# Fitting a nanobody to a Halovivax PIN-like protein

The surface this nanobody covers is made of helices and a short stretch of strand, with aromatic side chains lying among charged ones. It belongs to a DUF5615 family PIN-like protein from Halovivax.

Target sequence: MTTPPLLLDEHVPRVLEHTFDSSGYETVRADERFEPGTDDEQLFAWCRANGHVLCSNDRDFVSMAEGHDHAGVLLYTDQAWVRTHPRDVLNTVDYVVAEFGSAGLDGQIVWLEAWRDAR

Starting nanobody: DVQLVESGGGLVQAGGSLRVSCAASGRTFGISAMGWFRQAPGKEREFVAAISLVDDETYYADSVKGRFTISRDSAKNTVYLQMNSLKPEDTAVYYCAADRSALSLYNLSPSRFNYWGQGTQVTVSS

This is the structural model for those sequences.
Amino acid sequence: MTTPPLLLDEHVPRVLEHTFDSSGYETVRADERFEPGTDDEQLFAWCRANGHVLCSNDRDFVSMAEGHDHAGVLLYTDQAWVRTHPRDVLNTVDYVVAEFGSAGLDGQIVWLEAWRDAR
Amino acid sequence: DVQLVESGGGLVQAGGSLRVSCAASGRTFGISAMGWFRQAPGKEREFVAAISLVDDETYYADSVKGRFTISRDSAKNTVYLQMNSLKPEDTAVYYCAADRSALSLYNLSPSRFNYWGQGTQVTVSS
């Protein structure tokens, strides 16, 4: 099973990053790859060009993806869930990845909470 | 996969009110957007209102703002459109639509929704 590489927005908790990494996802943090003040459009463009799935809590990325090719966006809004149940978040992401299969997340904009109970 | 069934359409006098509903069933996991479109005779299907099922953000066509309210009941997988101050130009078939992609102001066209109901007729007499 092939996992996509992820770009994690600076607001994604370190505990979730470590959970993804220990499970075999390749991860890049925006605040480590890019200079402070890099705007969200630049982050999204990099993800698109480099085939990374963007993980973020900022719904503005839905608007940025409009009309553009992209490798996928994973969104969440429940900050407490992400900070306190990172294994459950990982399992949700695994389910989403498996459901989309070999076609991957290209062009998909996914709210993780909508998939949380599918498992 | 996902099935959408509208109900509540009918005939109403101008200035009146009507509530339509849409029930979703089947493989509803991952559905994050639901909304309403309408099509009058000889016209293209146009956006009316939509709601994000994750963060409850709502979106309305300018022609219905202040008159129509979209809401939902997550316990029943049902979305409602309360239509007040109805005008004859609101006469149309109202279609429920749903999708797994996240909802935004910039993706409110019919081509962005993958699941559709059969429609319910709303007729507003003068």

Residues are numbered sequentially along each chain, without an antibody numbering scheme. All structures and outcomes here came from computer prediction, and none was measured in a lab. Each variant was built on and compared with the best design so far, called the parent.

## 1. S101->N

The CDR3 substitution S101->N was predicted to strengthen binding. Serine had only grazed the target's Q108 and I109, whereas asparagine hydrogen-bonded to Q108 and to the backbone of I109. Its longer amide side chain probably reached polar partners along the strand that the short hydroxyl could not. This variant became the parent.

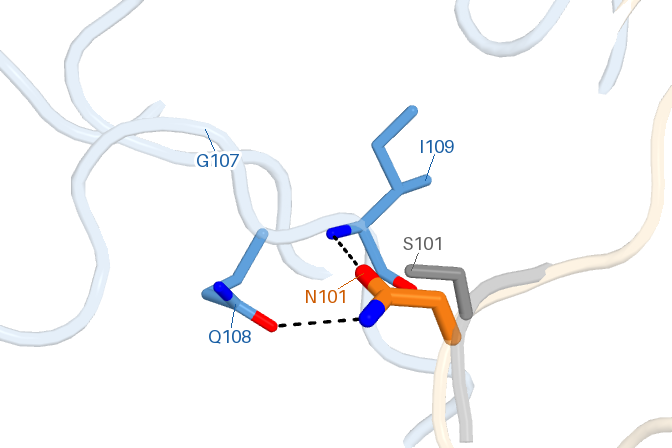
S101->N beside the target's G107, Q108 and I109, with the old side chain gray, the new one orange and target residues blue. These views use one predicted model apiece and draw its polar contacts as dashes; only those that persist from model to model count as bonds in the text.

## 2. F29->P and A33->T

With F29->P and A33->T together in CDR1, the modelled interface improved. Phenylalanine had rested against the target's Y95, W115 and A118; proline kept the first two and traded A118 for E99. Position 33 made no lasting contact as either residue.

The binder's R100 picked up the target's F100, while three contacts disappeared: the salt bridge from R27 to target E99, the backbone hydrogen bond from G30 to target A114, and S104's packing on target V62. Proline may have stiffened the loop in a useful shape, but neither substitution was tested alone. Both were carried forward.

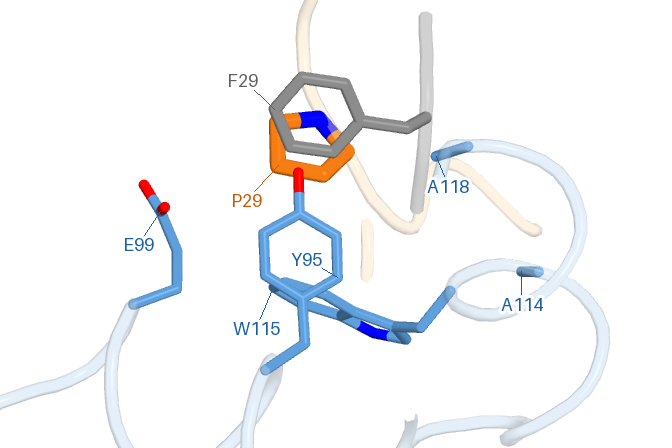
F29->P with the target's Y95, E99, A114, W115 and A118.

## 3. Y106->S

Y106->S in CDR3 left predicted binding about the same. Tyrosine had leaned on the target's S63, and serine settled against E66 instead. The aromatic ring seemed dispensable beside this polar helix. The parent stayed.

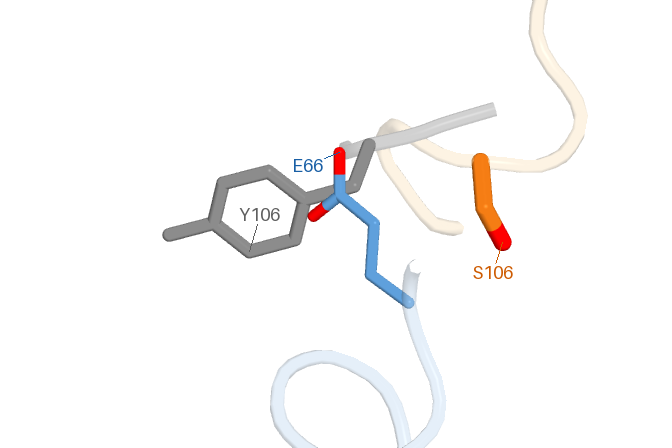
Y106->S near the target's E66, with the old binder superimposed on the new pose.

## 4. R27->L

Predicted binding hardly moved with R27->L in CDR1. Having already lost its salt bridge, the arginine only brushed the target's A118, and leucine found no steady partner. There was apparently little to lose here, and the substitution was not kept.

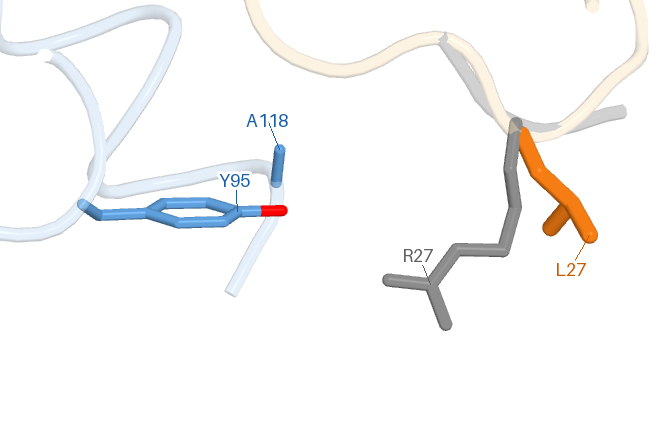
R27->L with the target's Y95 and A118.

## 5. L105->D

Predicted binding was stronger after L105->D in CDR3. Neither leucine nor aspartate held any steady contact with the target. Next door, however, the binder's S104 gained packing against target V62 and S63, while N101 lost its hydrogen bond to target Q108.

The effect was probably indirect: exchanging a greasy side chain for a charged one may have shifted how the loop sat against the helix. This variant became the parent.

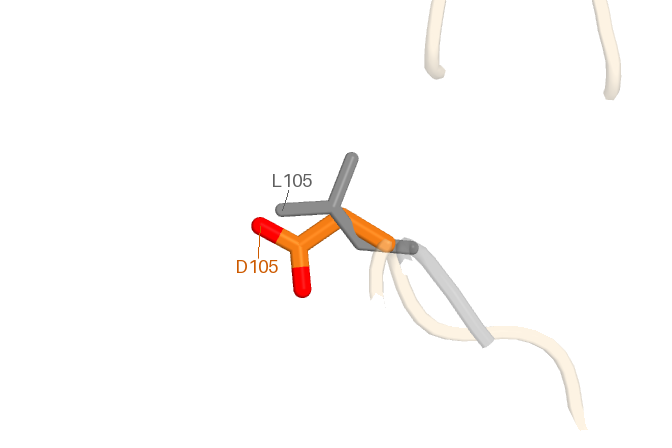
L105->D, with no target residue close enough to be drawn.

## 6. E57->Q and L103->Y

Combining E57->Q in CDR2 with L103->Y in CDR3 was predicted to weaken binding. Glutamine still lay against the target's R59, but without a complementary charge. Leucine's backbone had hydrogen-bonded to that arginine; tyrosine lost the bond and only skimmed target R59, V62 and E66.

The binder's P29 and Y106 also shed contacts, and new hydrogen bonds from its R27 and Y59 evidently did not compensate. Either substitution could have been responsible, and neither was kept.

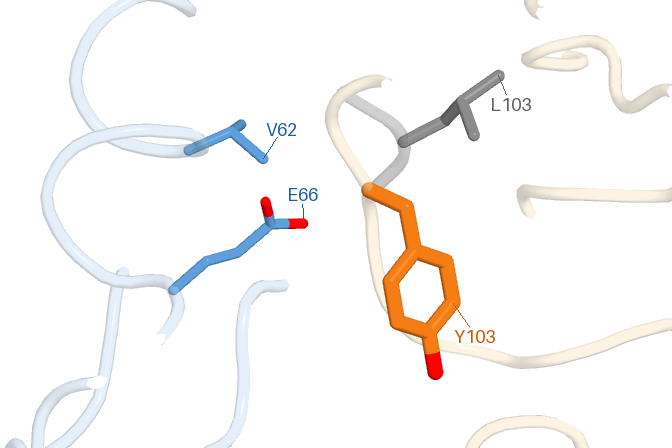
L103->Y with the target's V62 and E66.

## 7. G30->F

The modelled interface deteriorated sharply with G30->F in CDR1. Glycine had lightly touched the target's A114, W115 and A118. Phenylalanine packed against Y95, W115 and A118, but the binder's P29 lost its hold on target Y95, E99 and W115, moving to A118. The new ring appeared to displace its neighbor, a poor trade even on an aromatic patch. Glycine stayed.

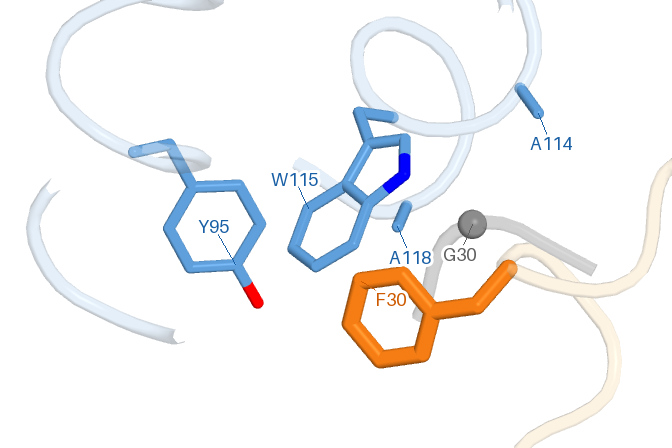
G30->F among the target's Y95, A114, W115 and A118.

## 8. Y106->R

Y106->R made no real difference to predicted binding. In this parent, tyrosine covered the target's S63, E66 and G67, and arginine retained the first two. It formed no salt bridge with E66 despite the opposite charge. The hydrogen bond from binder N101 to target Q108 returned without evident benefit, and the parent stood.

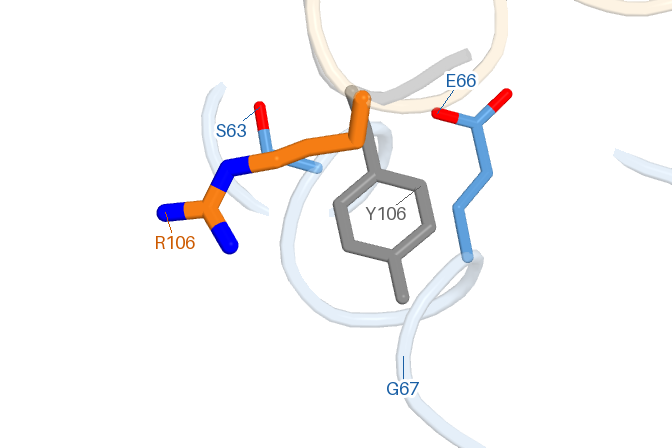
Y106->R along the target's S63, E66 and G67.

## 9. Y59->F and N101->G

Predicted binding was weaker with Y59->F in CDR2 and N101->G in CDR3. The binder's Y59 had been in faint contact with the target's R59, and phenylalanine had no stable contact at all. Glycine, lacking the amide, gave up the hydrogen bond to the backbone of target I109. Binder P29 and Y106 also lost some packing.

Losing that bond is a plausible cause, consistent with the first variant, though the paired change leaves it unproven. Both substitutions were dropped.

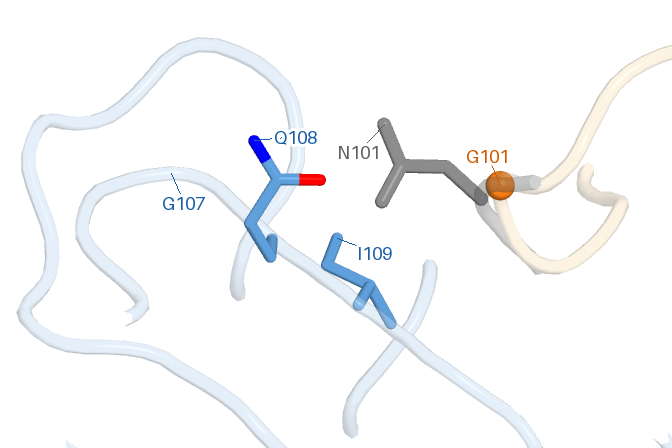
N101->G beside the target's G107, Q108 and I109.

## 10. S52->L

S52->L in CDR2 was predicted to weaken binding severely. Serine had sat just within reach of the target's R59 and W111, and leucine only grazed R59. Around it, binder D55 came off target W111 and L103 lost its backbone bond to R59, although E57 gained a salt bridge with that arginine. The bulkier side chain probably crowded a tight junction, so serine was retained.

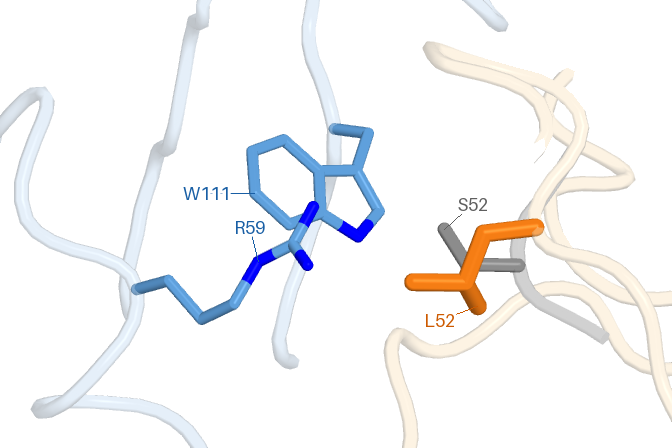
S52->L near the target's R59 and W111.

## 11. D55->Y and A102->F

With D55->Y in CDR2 and A102->F in CDR3, predicted binding was much weaker. Aspartate had formed a salt bridge with the target's R59 and packed on W111; tyrosine merely rested on R59. Alanine had nestled among target V62, I109 and W111. Phenylalanine kept V62 and the backbone bond to I109, but lost the packing on I109 and W111.

Binder E57 took over the salt bridge, yet the variant was discarded. Lost charge, excess bulk or both could explain the result.

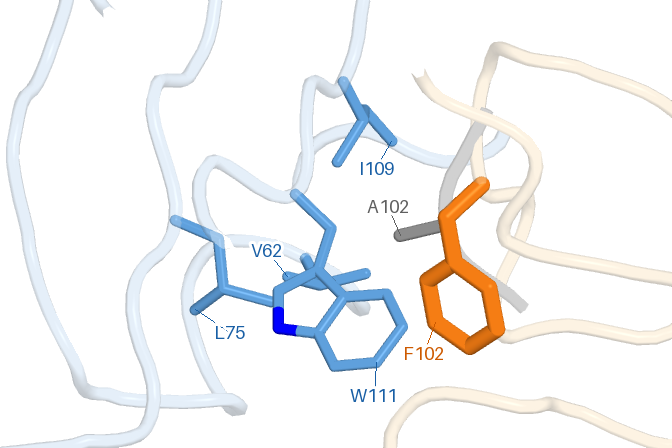
A102->F with the target's V62, L75, I109 and W111.

## 12. L103->V and Y106->G

The modelled interface was about as good after L103->V and Y106->G in CDR3. Valine preserved the backbone hydrogen bond to the target's R59. Glycine replaced tyrosine's packing with a backbone bond to target E66, and binder Y59 gained a hydrogen bond to R59. Main-chain contacts seemed enough to accommodate these smaller residues. The parent was unchanged.

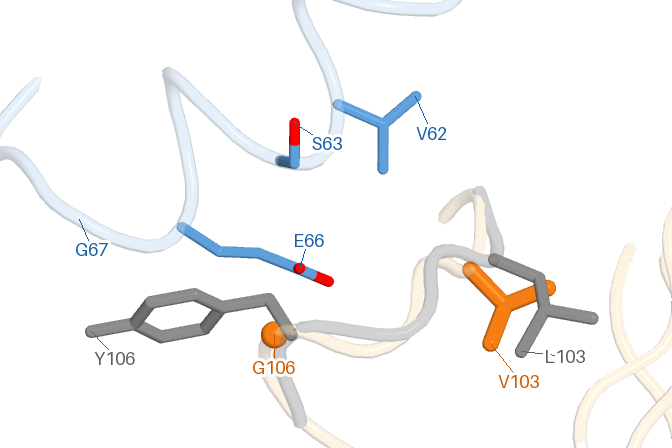
L103->V and Y106->G beside the target's V62, S63, E66 and G67.

## 13. S32->Y

S32->Y in CDR1 was predicted to weaken binding drastically. Serine had fitted against the target's W111, but with tyrosine the nanobody could not be placed reliably, so its new contacts are uncertain. Lack of room beside the tryptophan is a reasonable guess. Serine stayed.

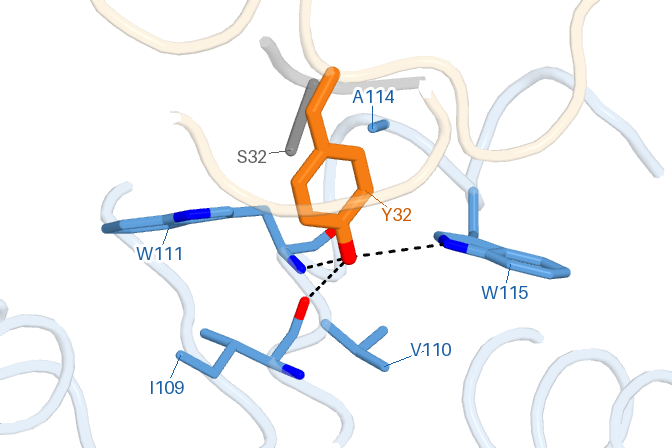
S32->Y in an uncertain pose near the target's I109, V110, W111, A114 and W115.

## 14. R100->K and L103->G

The modelled interface deteriorated greatly with R100->K and L103->G in CDR3. Arginine had lain against the target's W115, whereas lysine made no steady contact. Glycine lost the backbone bond to target R59, and binder P29, V54 and D55 each lost a contact too. A more flexible loop may have slipped out of position, but the two effects cannot be separated. Neither substitution was kept.

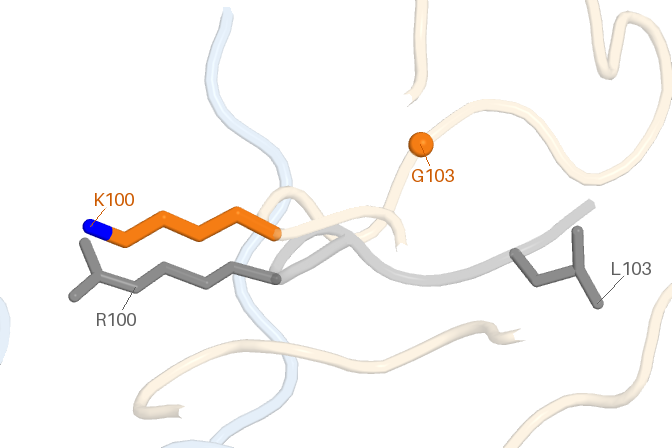
R100->K and L103->G, with the old binder superimposed on the new pose and no target residue close enough to draw.

## 15. R100->M

R100->M left predicted binding essentially unchanged. Methionine only brushed the target's I109 and W115, loosening arginine's packing on the latter. Binder N101 regained its bond to target Q108, while P29 lost target E99. Positive charge therefore seemed unnecessary at this position, hinting that L103->G contributed to the previous result. The parent stayed.

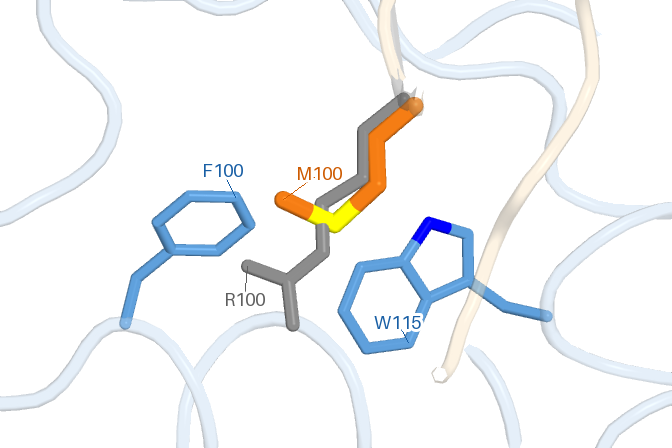
R100->M with the target's F100 and W115.

## What this target wants

The best design was variant 5, carrying F29->P, A33->T, S101->N and L105->D. Its predicted binding was much stronger than the starting nanobody's, and its interface was modelled with confidence.

Final nanobody: DVQLVESGGGLVQAGGSLRVSCAASGRTPGISTMGWFRQAPGKEREFVAAISLVDDETYYADSVKGRFTISRDSAKNTVYLQMNSLKPEDTAVYYCAADRNALSDYNLSPSRFNYWGQGTQVTVSS

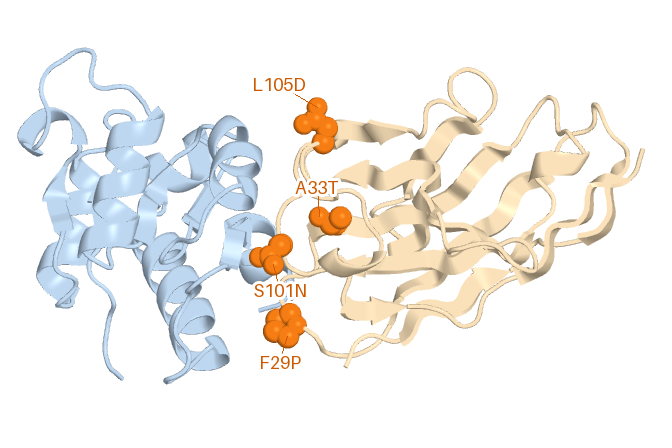
The final complex, with the target pale blue, the binder pale orange and side chains that differ from the start as orange spheres.

The predictions favor a CDR3 held against the target's strand: asparagine at binder position 101 to bond with the I109 backbone, and a small residue at 102 to fit among V62, I109 and W111. Leucine or valine at 103 preserved the backbone bond to target R59, while both variants that altered this residue and lost the bond fared worse. Aspartate was preferred to leucine at 105, where binder S104 then lay against the helix and, along with R112, engaged target E66.

In the other loops, the favored design set P29, introduced along with T33, on the target's Y95, E99 and W115. It placed V54 on target W111 and E113, and acidic D55 and E57 beside target R59. Binder positions 27 and 106 were forgiving, and 100 accepted methionine.

Above all, the predictions argue against added bulk at binder positions 30, 32 and 52, where glycine and serine were strongly preferred to the larger residues tried.